A binder for this largely helical site on a Hahellaceae sulfurtransferase has to satisfy acidic and basic side chains while covering the nonpolar groups between them. Polar atoms that leave water need new partners, and those partners must fit the available space.

Target sequence: MARTEFPTDKEGFLRDTRDWSESVAHELARAGSIELDPPRLKLLVAARDYYDQYGQAPLARSFVRHCQQQDPAVSSMTLMQYFPPSSQAGSSIKQICRIAGLPKPPGCL

Starting nanobody (VHH): QVQLQESGGGLVQAGGSLRLSCAASGSISGVILATWYRQAPGKQREWVATMTELGIILYASSVEGRFTLSRDNAKNTVYLQMNSLKPEDTAVYYCNLQLKSGRYWGQGTQVTVSS

This is the structural model for those sequences.
Amino acid sequence: MARTEFPTDKEGFLRDTRDWSESVAHELARAGSIELDPPRLKLLVAARDYYDQYGQAPLARSFVRHCQQQDPAVSSMTLMQYFPPSSQAGSSIKQICRIAGLPKPPGCL
Amino acid sequence: QVQLQESGGGLVQAGGSLRLSCAASGSISGVILATWYRQAPGKQREWVATMTELGIILYASSVEGRFTLSRDNAKNTVYLQMNSLKPEDTAVYYCNLQLKSGRYWGQGTQVTVSS
């Protein structure tokens, strides 16, 4: 299995969002012990759409509201289900932004 | 640099079908994401469906099971087959292609579903 090379910062965020692709997303997810499937990919695509529309990485509440416009069943529990928070991986939204190749969300460490 | 032209919209009765086409002026083999959006008067743009570069197709819950996204690389065209149409599907439908060079939009095609 060929490895894709792309520059990241110390926390695993892409240094250039233009390096993002589906194969890069799989590598970023695997680094956090996440296997991407269609529901998780859907959340990543939504996060990239948010960034393209608003010019900034989403916070959790804004992201849930964004997703609910097209999928009312999405909640904060949905994010936690697919991207479980932990001390190592961080919040669900931080993980989503990292794997979607977006900048770190404001106020999120 | 890439121009997109949507077609296939029109007036249709509820329960009917339409196939939208998004024809690109150049190769679509390098497309990272191919997306259809729609926008009804007075509403925000709504995501409808996306095809990823590896062929995974993702749908908004409101259209899943009724709409089918596909592509034909030989014709540089992305399609949205819309079945079991409802009045709430009435909108201008936009095609969007994301490449490394940027995002490209078509001018939209009107779909109107009458009861």

All structures and effects described here were computed rather than measured. Numbering is sequential along each chain, with no antibody scheme applied. Every mutation was in the nanobody, and each mutant was compared with the parent, the best design up to that point.

## Mutant 1: L54->N/L58->W/R103->H

In CDR2, L54 touched target E22 and hydrogen-bonded to it through its backbone, while L58 covered target P38, L41, K42 and V45. In CDR3, R103 formed a salt bridge with target D52. Computed binding went down. N54 hydrogen-bonded to E22, but W58 missed P38 and L41, and H103 gave up the salt bridge. Either loss could have contributed.

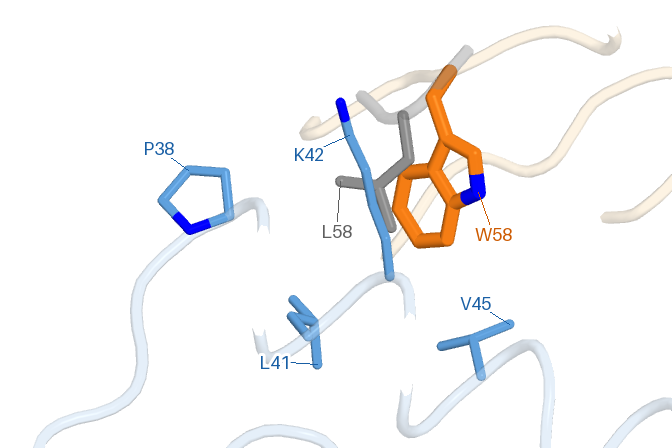
L58->W beside target P38, L41, K42 and V45, with the old side chain gray, the new one orange and target residues blue. In every panel, a dashed line is a polar contact in that particular model; a bond that most other predictions lack is treated as absent in the text.

## Mutant 2: L58->K

L58 lay against target P38, L41, K42 and V45. Lysine was predicted to be severely damaging. The complex could not be placed reliably, perhaps because a charge suited this mostly nonpolar patch poorly.

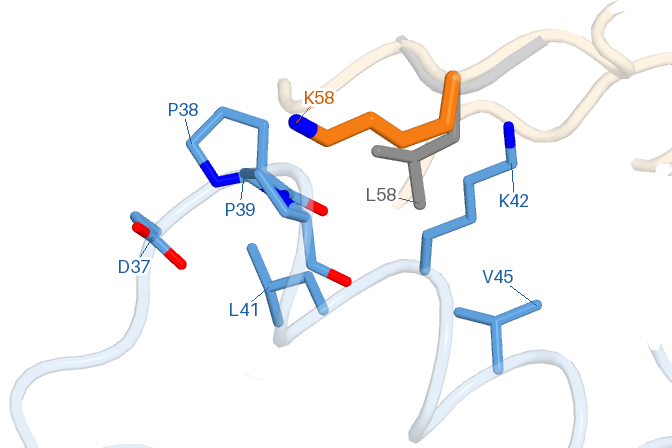
L58->K overlaid on the parent's pose, near target P38, L41, K42 and V45.

## Mutant 3: K100->R

K100, in CDR3, only grazed target R18. The mutation was predicted to be tolerated, and the parent stayed. Arginine brushed target R18 and D19, apparently exchanging one loosely engaged cation for another.

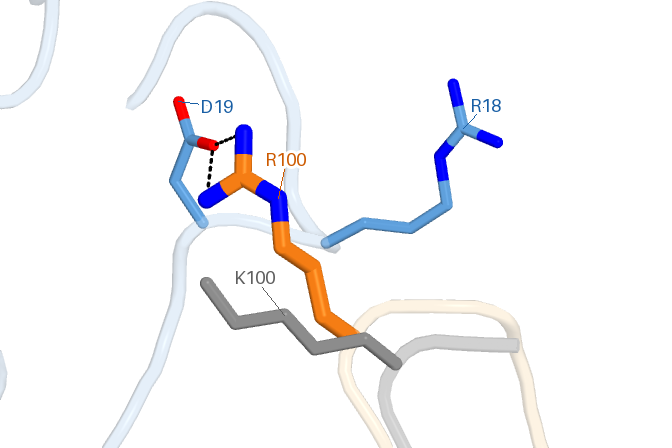
K100->R near target R18 and D19.

## Mutant 4: Y59->M

The backbone of Y59, in CDR2, hydrogen-bonded to target K42. Computed binding hardly moved, so methionine was not adopted. The bond survived, as one would expect of a contact that did not use the side chain.

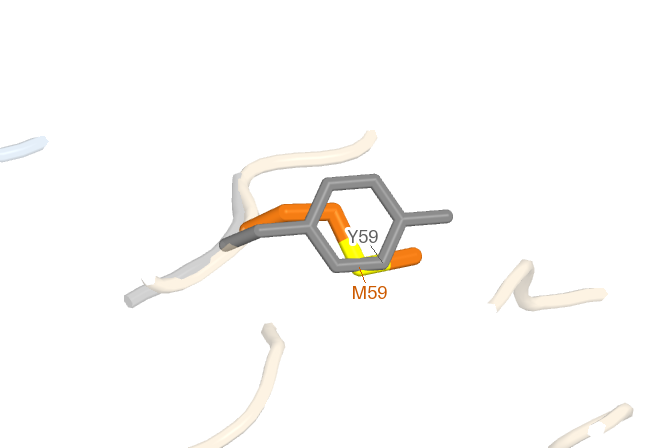
Y59->M, with no target residue close enough to draw.

## Mutant 5: T52->I

T52, in CDR2, touched and hydrogen-bonded to target E22. This mutant was expected to be a weaker binder. Isoleucine touched E22 and reached target L41 but lost the bond, suggesting that added nonpolar contact could not replace a well-placed hydroxyl.

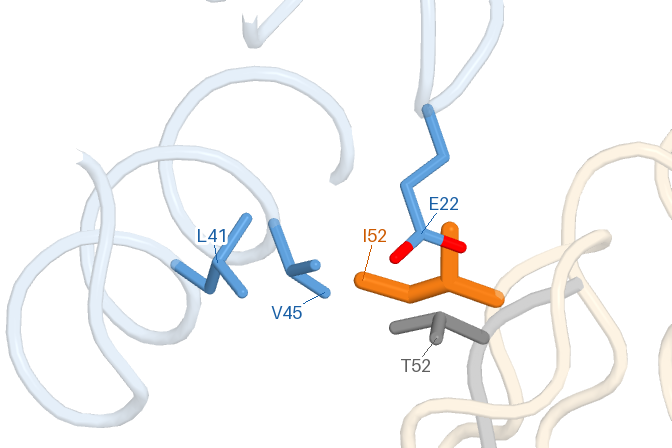
T52->I among target E22, L41 and V45.

## Mutant 6: L58->N

Asparagine replaced the leucine covering target P38, L41, K42 and V45. By the model, the mutant was far less likely to bind. No dependable binding geometry emerged. With a neutral amide faring as poorly as lysine, the patch probably needed nonpolar cover.

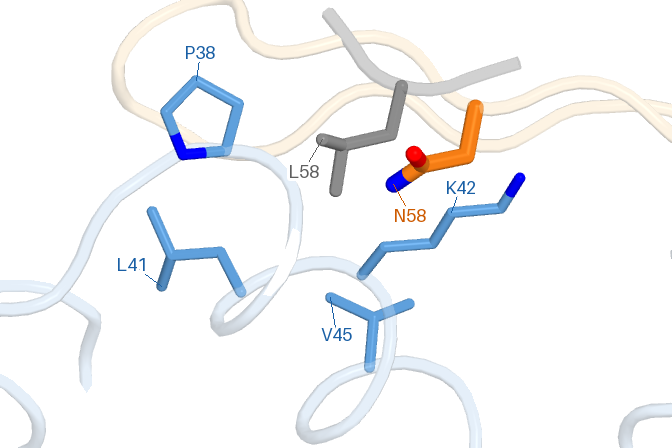
L58->N with target P38, L41, K42 and V45.

## Mutant 7: T52->H

Histidine replaced the threonine bonded to target E22. It was predicted to impair binding greatly, and the binder's placement became uncertain. Histidine can donate a hydrogen bond, but its ring may have been too bulky here.

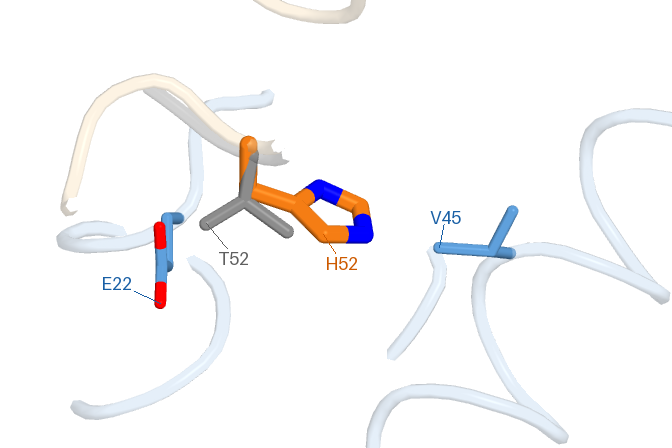
T52->H overlaid on the parent's pose, near target E22 and V45.

## Mutant 8: E53->Q

E53, in CDR2, touched target S21 and E22 and hydrogen-bonded to the E22 backbone. Computed binding was essentially unchanged, and the parent was kept. Glutamine only skimmed E22, so glutamate's contacts seemed to bring little net benefit.

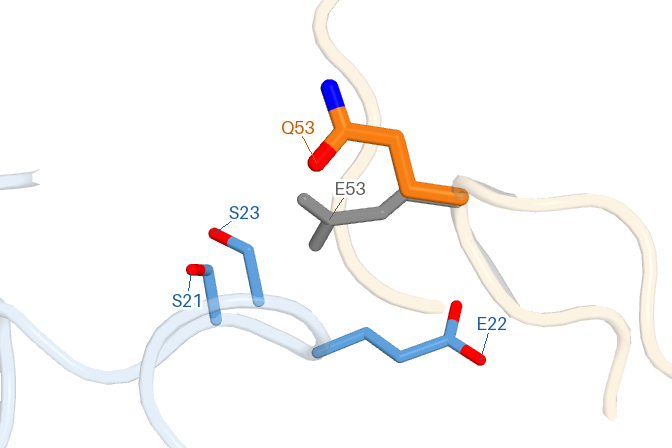
E53->Q beside target S21, E22 and S23.

## Mutant 9: T50->D/E53->N/L54->R

Within CDR2, T50 touched target V45, while E53 and L54 both met target E22. Computed binding fell sharply. No convincing complex formed in the model. A carboxylate beside valine may have been costly, but the mutations could not be separated.

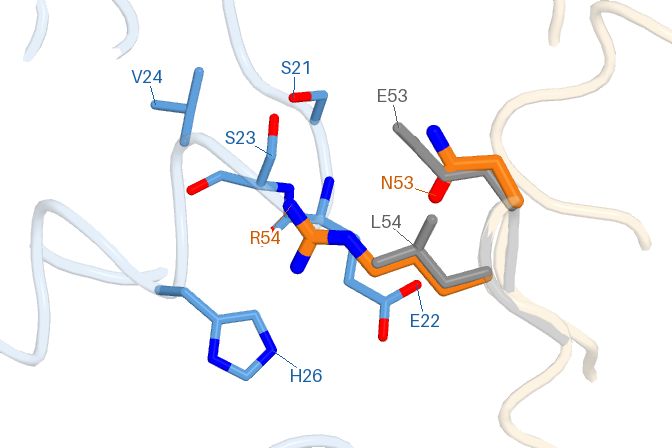
E53->N/L54->R overlaid on the parent's pose, near target S21, E22, S23, V24 and H26.

## Mutant 10: S29->A/E53->D/R103->K

S29, in CDR1, had no lasting target contact, E53 bonded to the target E22 backbone, and R103 paired with target D52. The combination was predicted to be advantageous and became the parent. A29 made no steady contact either, while D53 and K103 preserved those polar interactions. L54 lost its backbone bond but reached target S23, I56 met E22, and K100 gained a salt bridge with target D19. These shifts may have helped, though this mutant alone credited no single mutation.

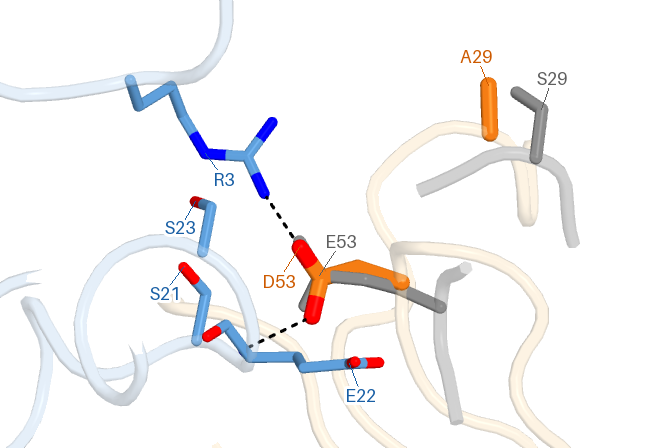
S29->A/E53->D with target R3, S21, E22 and S23.

## Mutant 11: L54->A

L54 now rested against target E22 and S23. Alanine was predicted to impair binding. It touched only E22, presumably being too short to cover both.

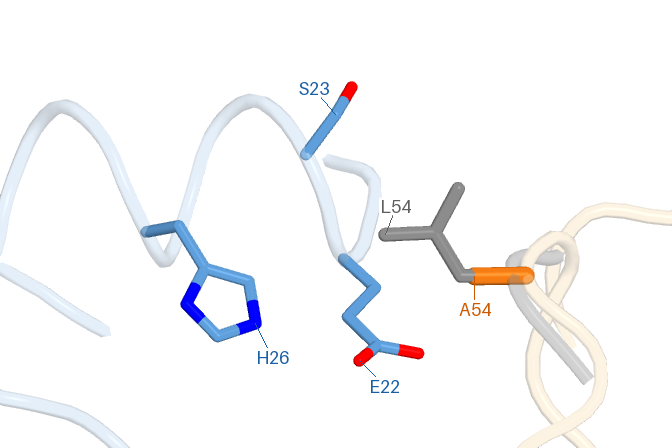
L54->A near target E22, S23 and H26.

## Mutant 12: D53->E

D53 hydrogen-bonded to the target E22 backbone. With glutamate restored, computed binding dropped. That bond persisted and L54 regained its backbone bond, but the contacts of L54 with target S23 and I56 with E22 disappeared. The shorter acid probably let its neighbors sit better, supporting a role for D53 in the earlier gain.

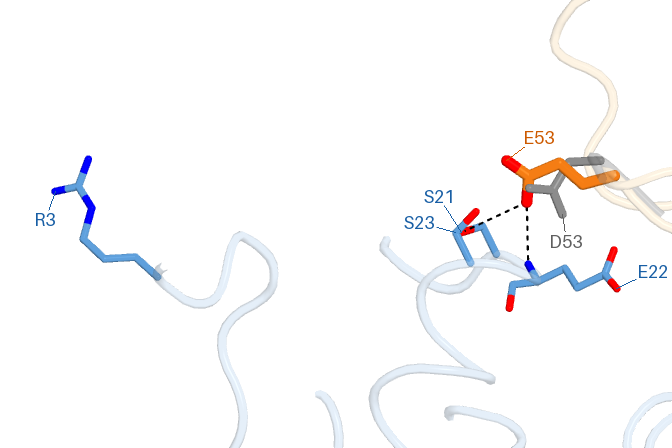
D53->E with target R3, S21, E22 and S23.

## Mutant 13: Q98->L

Q98, in CDR3, made only glancing contact with target R48. Leucine was predicted to improve binding and was carried forward. It grazed R48 too, so the contacts did not explain the gain.

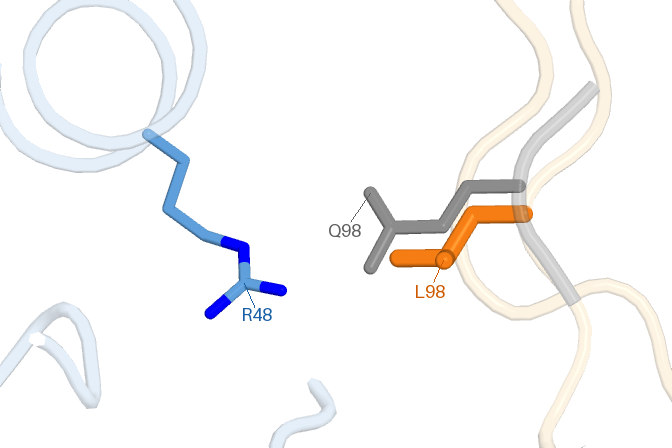
Q98->L near target R48.

## Mutant 14: I32->L/D53->N/L54->A

I32, in CDR1, touched target W20 and S21. D53 bonded to the target E22 backbone despite their like charges, and L54 covered E22 and target S23. A much weaker binder was expected from this combination. L32 lost W20, N53 scarcely reached E22, A54 made only a backbone bond to it, and K100 lost target D19. Alanine had already been unfavorable alone, and the other losses may have compounded it.

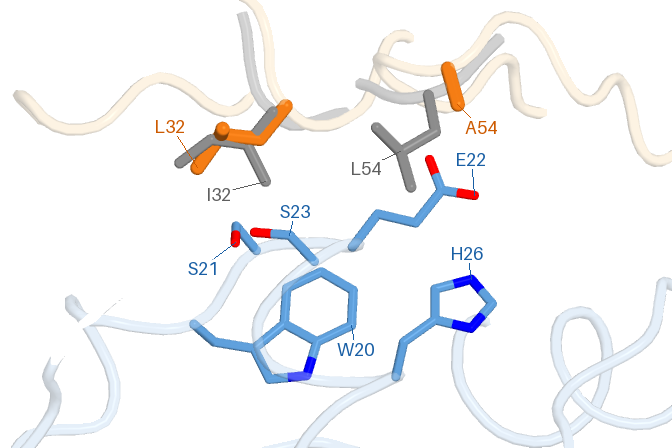
I32->L/L54->A with target W20, S21, E22, S23 and H26.

## Mutant 15: L54->I

Leucine, lying against target E22 and S23, gave way to its isomer. The model rated this mutant less likely to bind. Isoleucine kept both contacts, but T50 lost target V45. Branching nearer the backbone may have shifted the loop, implying that shape mattered as well as size.

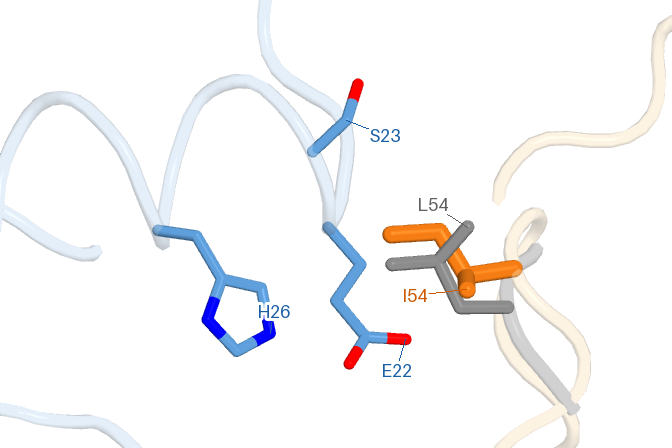
L54->I near target E22, S23 and H26.

## Mutant 16: D53->H/I56->H/L98->S

D53 bonded to the target E22 backbone, I56 in CDR2 touched target E22 and L41, and L98 brushed target R48. The set was predicted to be tolerated and did not replace the parent. H53 hydrogen-bonded to target S21, E22 and S23, and H56 to E22. However, H56 missed L41, L54 lost S23, and S98 had no lasting contact. Gains and losses may have cancelled.

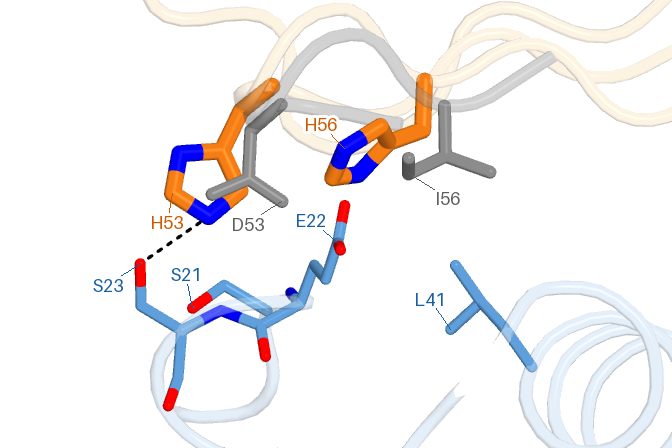
D53->H/I56->H with target S21, E22, S23 and L41.

## Mutant 17: I56->T

I56 offered only nonpolar contact to target E22 and L41. Computed binding went up, and threonine was kept. It gave up L41 but hydrogen-bonded to E22, plausibly giving that acid another compact partner alongside T52. Elsewhere, the backbone of framework W47 gained a bond to target Q70, and T50 lost target V45.

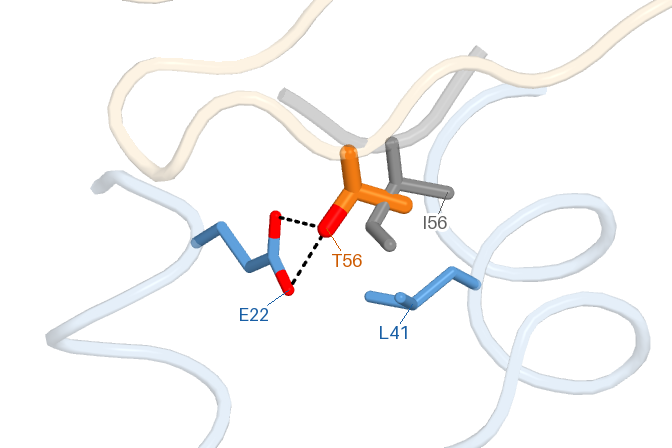
I56->T beside target E22 and L41.

## What the target wants

The best design carried S29->A/E53->D/I56->T/Q98->L/R103->K. It was expected to be a far stronger binder than the start, and its interface was modelled with confidence.

Final nanobody: QVQLQESGGGLVQAGGSLRLSCAASGSIAGVILATWYRQAPGKQREWVATMTDLGTILYASSVEGRFTLSRDNAKNTVYLQMNSLKPEDTAVYYCNLLLKSGKYWGQGTQVTVSS

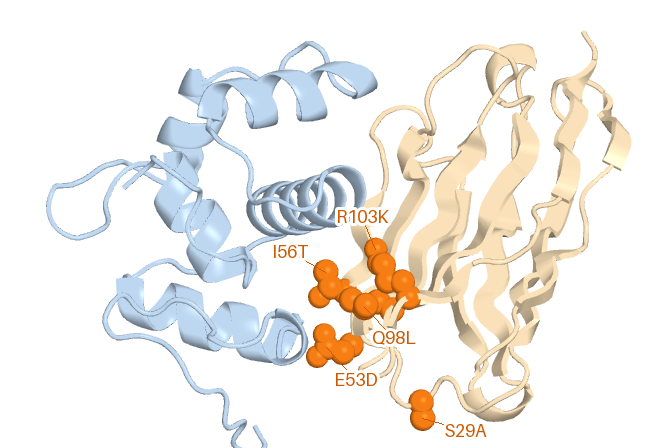
The final complex, with the target pale blue, the binder pale orange and side chains that differ from the start as orange spheres.

The predictions favored small hydroxyl side chains at binder positions 52 and 56, both bonding to target E22. At 53, aspartate was preferred to glutamate for meeting the E22 backbone. Leucine was favored at 54, against target E22 and S23, and at 58, over target P38, L41 and K42. It was also favored at 98, for unclear reasons.

Around CDR2, the modelled interface used binder K100 and K103 to pair with target D19 and D52, and binder I32 and L33 to cover target W20. Framework Y37 and R45 engaged target D49, while framework Q44, E46 and W47 met target Q69 and Q70, though these framework positions were never varied. Binder position 59 contributed through its backbone and accepted methionine.

The predictions argued against polar or charged side chains at 58, larger ones at 52, and shortening or rebranching the leucine at 54. Extra hydrogen bonds did not always raise computed binding, and seemed most useful when they left the neighboring leucines in place.